# Side-chain swaps in a nanobody against a bacterial TfoX domain

The nanobody covered a surface built mostly from strands and adjoining loops on its target, a bacterial TfoX N-terminal domain-containing protein. This surface offered aromatic and aliphatic side chains, polar groups and exposed backbone.

Target sequence: MLDSICPIHSSHYLCSNALSSNGASNMSVDSEFTAFVLDQLSSMGTFETSNQFGGTALLRNGAAFAKIKHGSLWLRVDAGNVDDFIEKGMVQYTYGKDGSRKLNFYETPAEVLEEAETLIQWATKACDAASRSKK

Starting nanobody: QVQLQESGGGLVQAGGSLRLSCAASGSTDLIGIMGWYRQAPGKEREFVAAITPEGETEYRDSVKGRFTISRDNAKNTVYLQMNSLKPEDTAVYYCAATVIDGGDFYLYWGQGTQVTVSS

Residues are numbered sequentially along each chain, without an antibody numbering scheme. At the start, the nanobody's CDR1 and CDR2 loops gathered around target F53, while CDR3 lay against target residues including A64, R76 and N104. All structures and outcomes here were computed from models of the interface, and none was measured. Each mutant was built from the incumbent, the best design so far, and compared with it.

1. Y59T with F105S decreased predicted affinity, so the starting design remained the incumbent. Binder F105 had rested against target A57, A64 and F105 and shared a backbone hydrogen bond with A64, whereas binder Y59 had no consistent contact. The mutant could not be placed reliably. Losing the nonpolar ring at binder position 105 is a plausible cause, though the swaps were not separated.

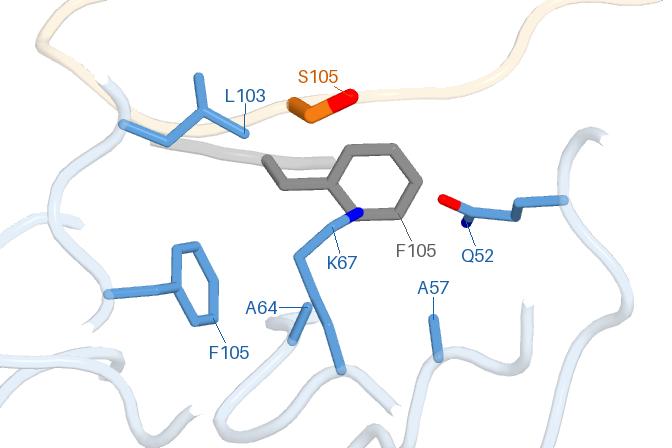
Binder swap F105S with target Q52, A57, A64, K67, L103 and F105, showing the old side chain in gray, the new one in orange and target residues in blue. Here and below, any dashes link polar atoms that lie close in one sampled model; the text counts only contacts that most of the models share.

2. T52N, E58D and F105L together scored above the incumbent and were carried forward. The pose shifted, bringing binder F47 against target Q52. Binder L105 lost target A57 but kept target A64 and F105, along with the backbone bond. Binder D58 preserved the packing and hydrogen bond to target F53, which binder N52 only grazed. Shorter side chains at 58 and 105 may have let the nanobody settle differently, but no single swap can take the credit.

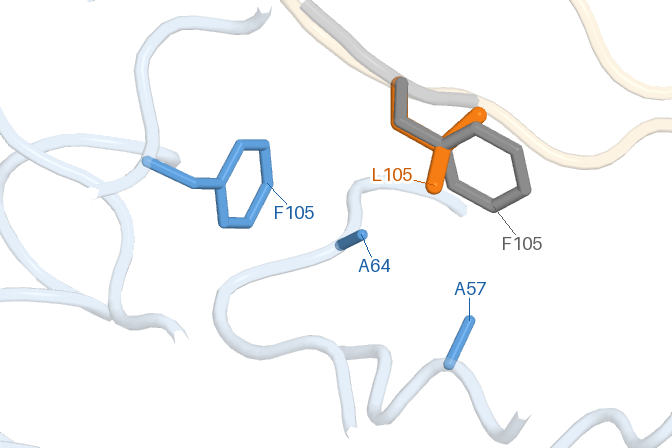
Binder swap F105L beside target A57, A64 and F105.

3. With D104Y and Y106W, predicted affinity fell sharply. Binder D104 had formed a salt bridge with target R76 and hydrogen bonds with target N104 and S133, while binder Y106 had leaned on target A63. No dependable pose emerged. Tyrosine cannot supply aspartate's charge, and either larger side chain may have crowded the site.

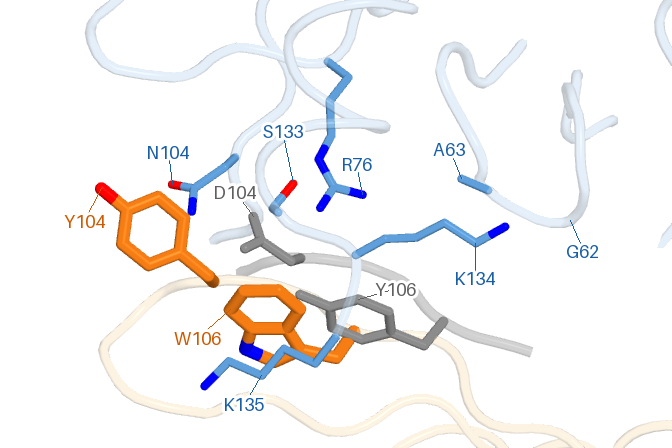
Binder swaps D104Y and Y106W among target residues including A63, R76, N104 and S133.

4. The D58L and I100R mutant scored far below the incumbent. Binder D58 had hydrogen-bonded to the backbone of target F53, which a leucine side chain cannot do. Binder I100 had nestled against target Y95 and L103, a largely nonpolar patch that probably suits a charged arginine poorly. The new contacts were uncertain.

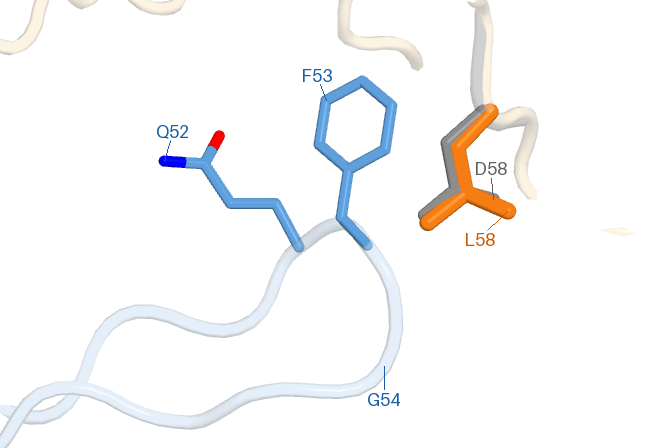
Binder swap D58L, laid onto the earlier design's pose, with target Q52, F53 and G54.

5. Combining G103L and L107H brought a large decrease in predicted affinity. Binder G103 and L107 had made backbone-to-backbone hydrogen bonds with target N104 and G62 respectively, and the leucine side chain had met target L59. The mutant's placement was unresolved. Replacing glycine may have strained or crowded CDR3, and histidine may be too polar a partner for target L59.

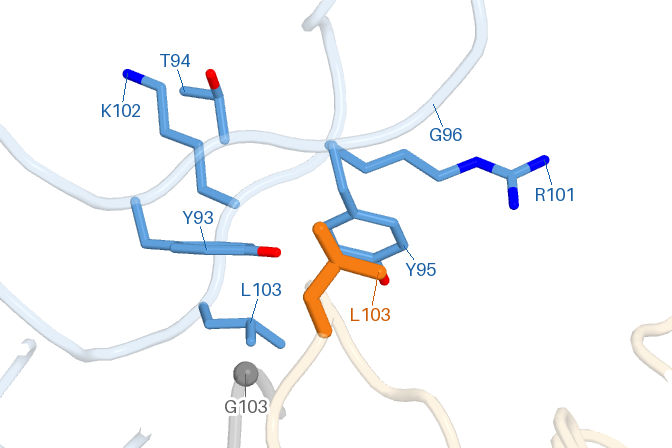
Binder swap G103L, superimposed on the earlier design's pose, near target residues including Y95, K102 and L103.

6. D104Q paired with L107H landed far below the incumbent. Glutamine can still form hydrogen bonds, but lacks the charge that binder D104 had offered target R76. The model gave no trustworthy arrangement, and since L107H also appeared in the previous mutant, that swap alone might explain both results.

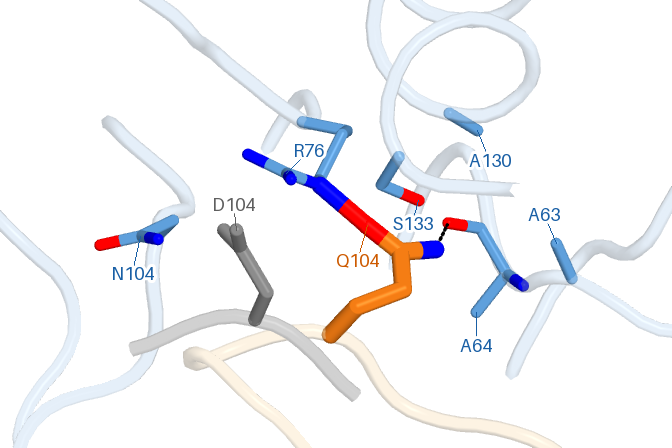
Binder swap D104Q with nearby target residues, including R76, N104 and S133.

7. I51R left predicted affinity about the same, and the incumbent stayed. Both isoleucine and arginine only brushed target F53, although neighbouring binder N52 now rested against it. Tolerance of such different chemistry suggests that side chain 51 contributed little directly to the interface.

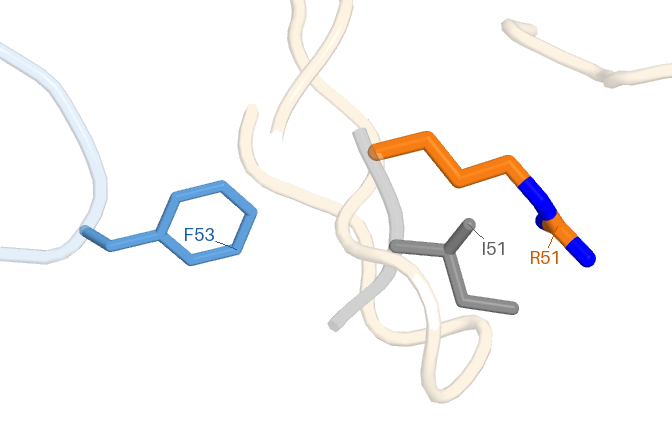
Binder swap I51R near target F53.

8. G32D and I51L increased predicted affinity, and this mutant became the incumbent. Binder position 32 had no lasting target contact before or after, and position 51 stayed at the fringe of target F53. Binder N52 gained packing against that ring, but it had done so with I51R to no benefit, so the contacts do not explain the improvement.

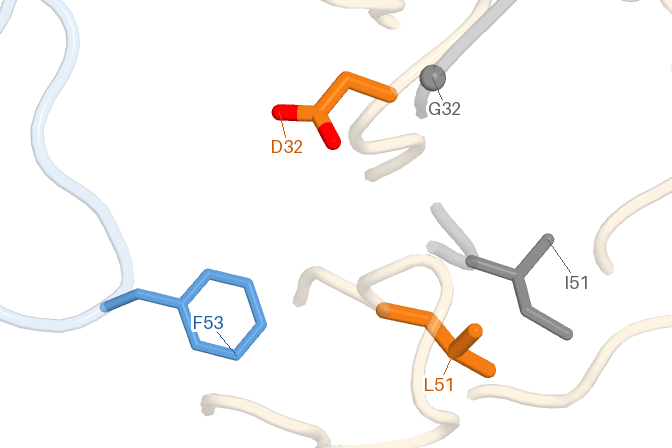
Binder swaps I51L and G32D, shown with target F53.

9. After I33M and D58E, predicted affinity dropped steeply. Binder M33 still lay against target Q52 and F53, and binder E58 kept the packing and hydrogen bond to target F53. Elsewhere, binder F47 lost its contact with target Q52. The longer side chains may have held the framework away from the target, though their separate effects are unknown.

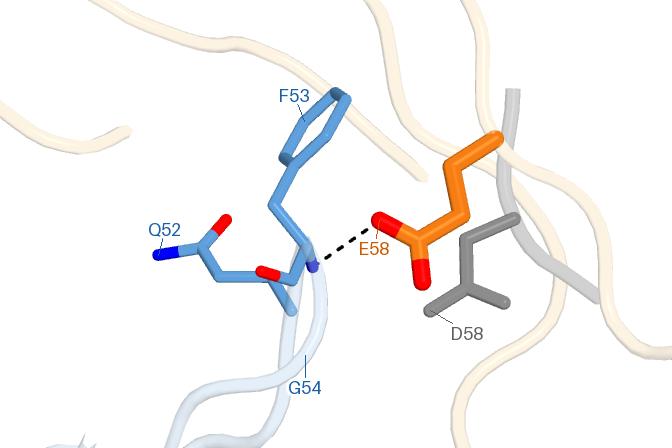
Binder swap D58E beside target Q52, F53 and G54.

10. T57F plus I100F scored far below the incumbent. Binder T57 had only skimmed target F53, while binder I100 had fitted against target Y95 and L103. The mutant had no well-defined pose. Phenylalanine keeps position 100 nonpolar, so its shape may have been a poor match there, or the added bulk at 57 may have disturbed CDR2.

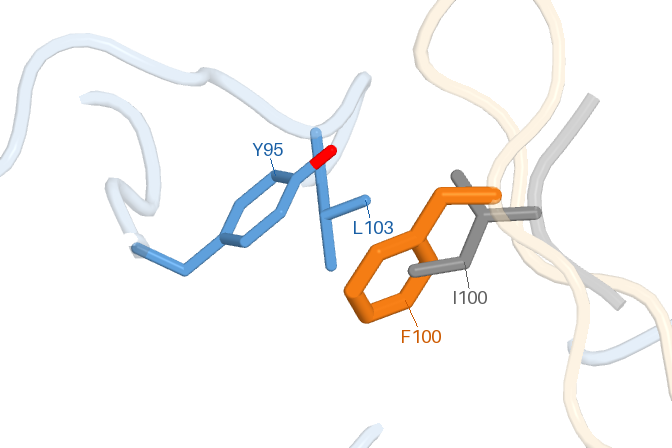
Binder swap I100F with target Y95 and L103.

11. P53S raised predicted affinity and joined the incumbent. Neither proline nor serine at this binder position made a persistent target contact, but binder T98, in CDR3, gained a hydrogen bond to target Q52. The swap was made alone, so the gain belongs to it. Its action was probably indirect, perhaps because removing proline's backbone constraint let the loops adjust.

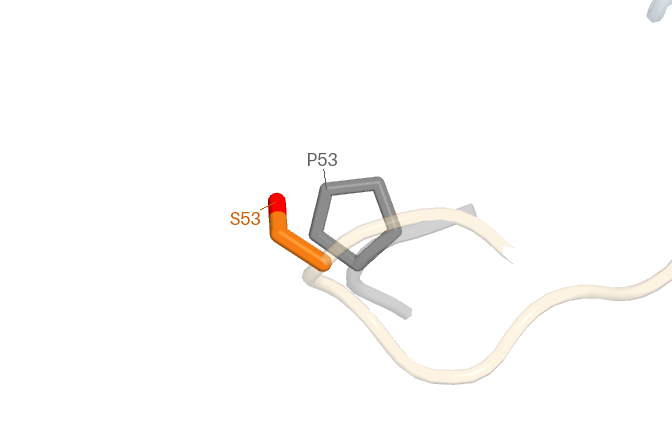
Binder swap P53S, with no target residue close enough to be drawn.

12. A50W and D58W greatly decreased predicted affinity. Binder A50 and D58 had both sat against target F53, with the aspartate also bonding to its backbone. The complex could not be modelled with confidence. Tryptophans in place of such small residues probably left too little room for the target's ring.

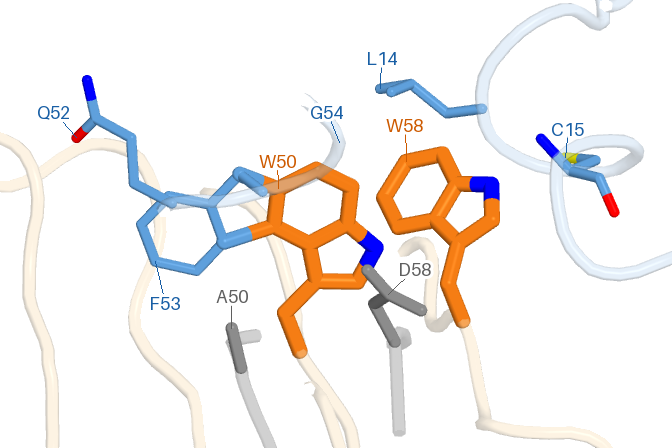
Binder swaps D58W and A50W with target L14, C15, Q52, F53 and G54.

13. The mutant carrying N52F and L105Q fell far below the incumbent. Binder N52 had flanked target F53, and binder L105 had by now settled among target A64, L103 and F105. With no reliable new pose, the explanation is tentative: a polar amide may not suit that hydrophobic patch, and a ring at 52 may have crowded target F53.

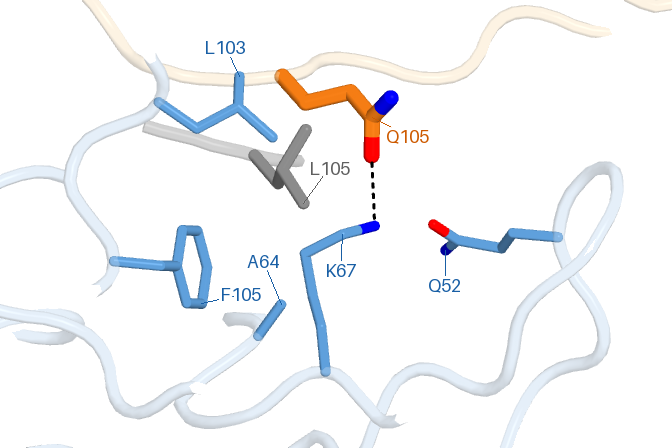
Binder swap L105Q among target Q52, A64, K67, L103 and F105.

14. For E56R with L105R, predicted affinity was much lower. Binder E56 had been only marginally in contact with target F53, whereas binder L105 had occupied the hydrophobic patch. The mutant's binding geometry was unclear, but arginine at 105 would be expected to put a positive charge among nonpolar groups and near target K67.

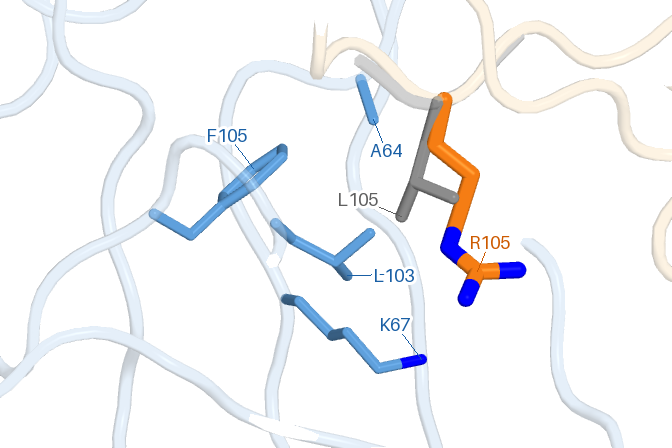
Binder swap L105R, overlaid on the earlier design's pose, with target A64, K67, L103 and F105.

15. T57L and L105N produced a mutant that scored far below the incumbent. Binder position 57 still just grazed target F53. Binder N105 kept the backbone hydrogen bond to target A64 but lost the packing against target A64, L103 and F105, while binder Y37 gained packing with target S50. This suggests that the backbone bond needs nonpolar contact beside it, although T57L may have contributed to the decline.

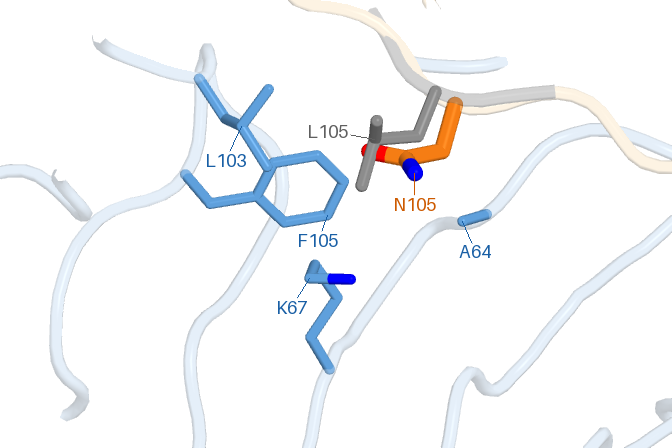
Binder swap L105N beside target A64, K67, L103 and F105.

16. N52T together with D58L cut predicted affinity substantially. Binder N52 and D58 had both lined the space around target F53, and their replacements could not be positioned with any certainty. Threonine 52 had contacted that ring in the starting design, so suspicion falls more on leucine 58, whose side chain cannot hydrogen-bond to the target backbone. D58L was never tested alone, however.

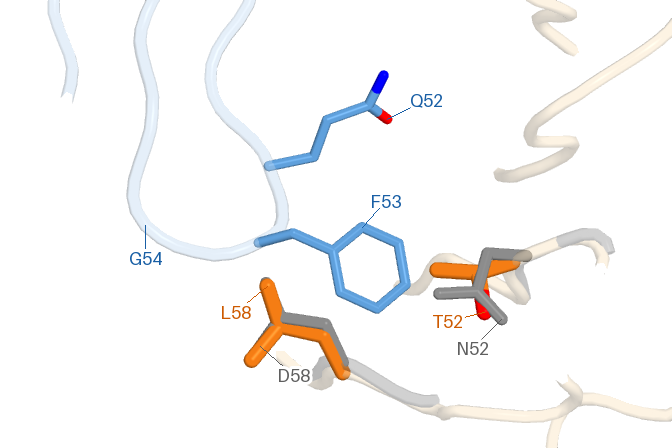
Binder swaps D58L and N52T, laid onto the earlier design's pose, with target Q52, F53 and G54.

The best design overall was mutant 11, which carried G32D, I51L, T52N, P53S, E58D and F105L. It scored far above the starting nanobody, and its interface was predicted with confidence.

Final nanobody: QVQLQESGGGLVQAGGSLRLSCAASGSTDLIDIMGWYRQAPGKEREFVAALNSEGETDYRDSVKGRFTISRDNAKNTVYLQMNSLKPEDTAVYYCAATVIDGGDLYLYWGQGTQVTVSS

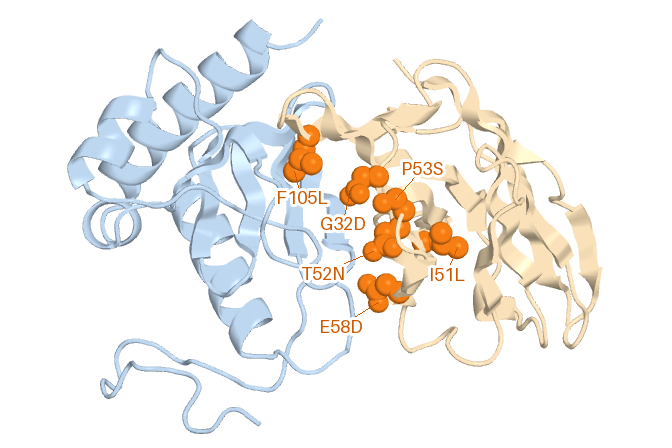
The whole final complex, with the target in pale blue, the binder in pale orange and side chains that differ from the start as orange spheres.

Against this target, the predictions favor a CDR3 that combines backbone hydrogen bonds with aliphatic packing. The best-supported preference is for a nonpolar side chain at binder position 105, facing target A64, L103 and F105. The best design had leucine there, and every mutant with a polar or charged replacement scored lower, though always alongside another swap. The favored loop also keeps I100 against target Y95 and L103, L107 against target L59, glycine at 103 pairing with the backbone of target N104, and a negatively charged D104 for target R76.

Around target F53, the predictions favor compact binder side chains: I33, A50, N52 and a D58 that can accept a hydrogen bond from the target backbone. Beside them, binder Y37, F47 and T98 engage target Q52. Positions away from direct contact also deserve attention, as binder S53 showed. On the evidence of combined swaps, the changes to avoid are large aromatics around target F53, polar or charged replacements for the aliphatic contacts of CDR3, and loss of the carboxylate at binder position 58 or 104.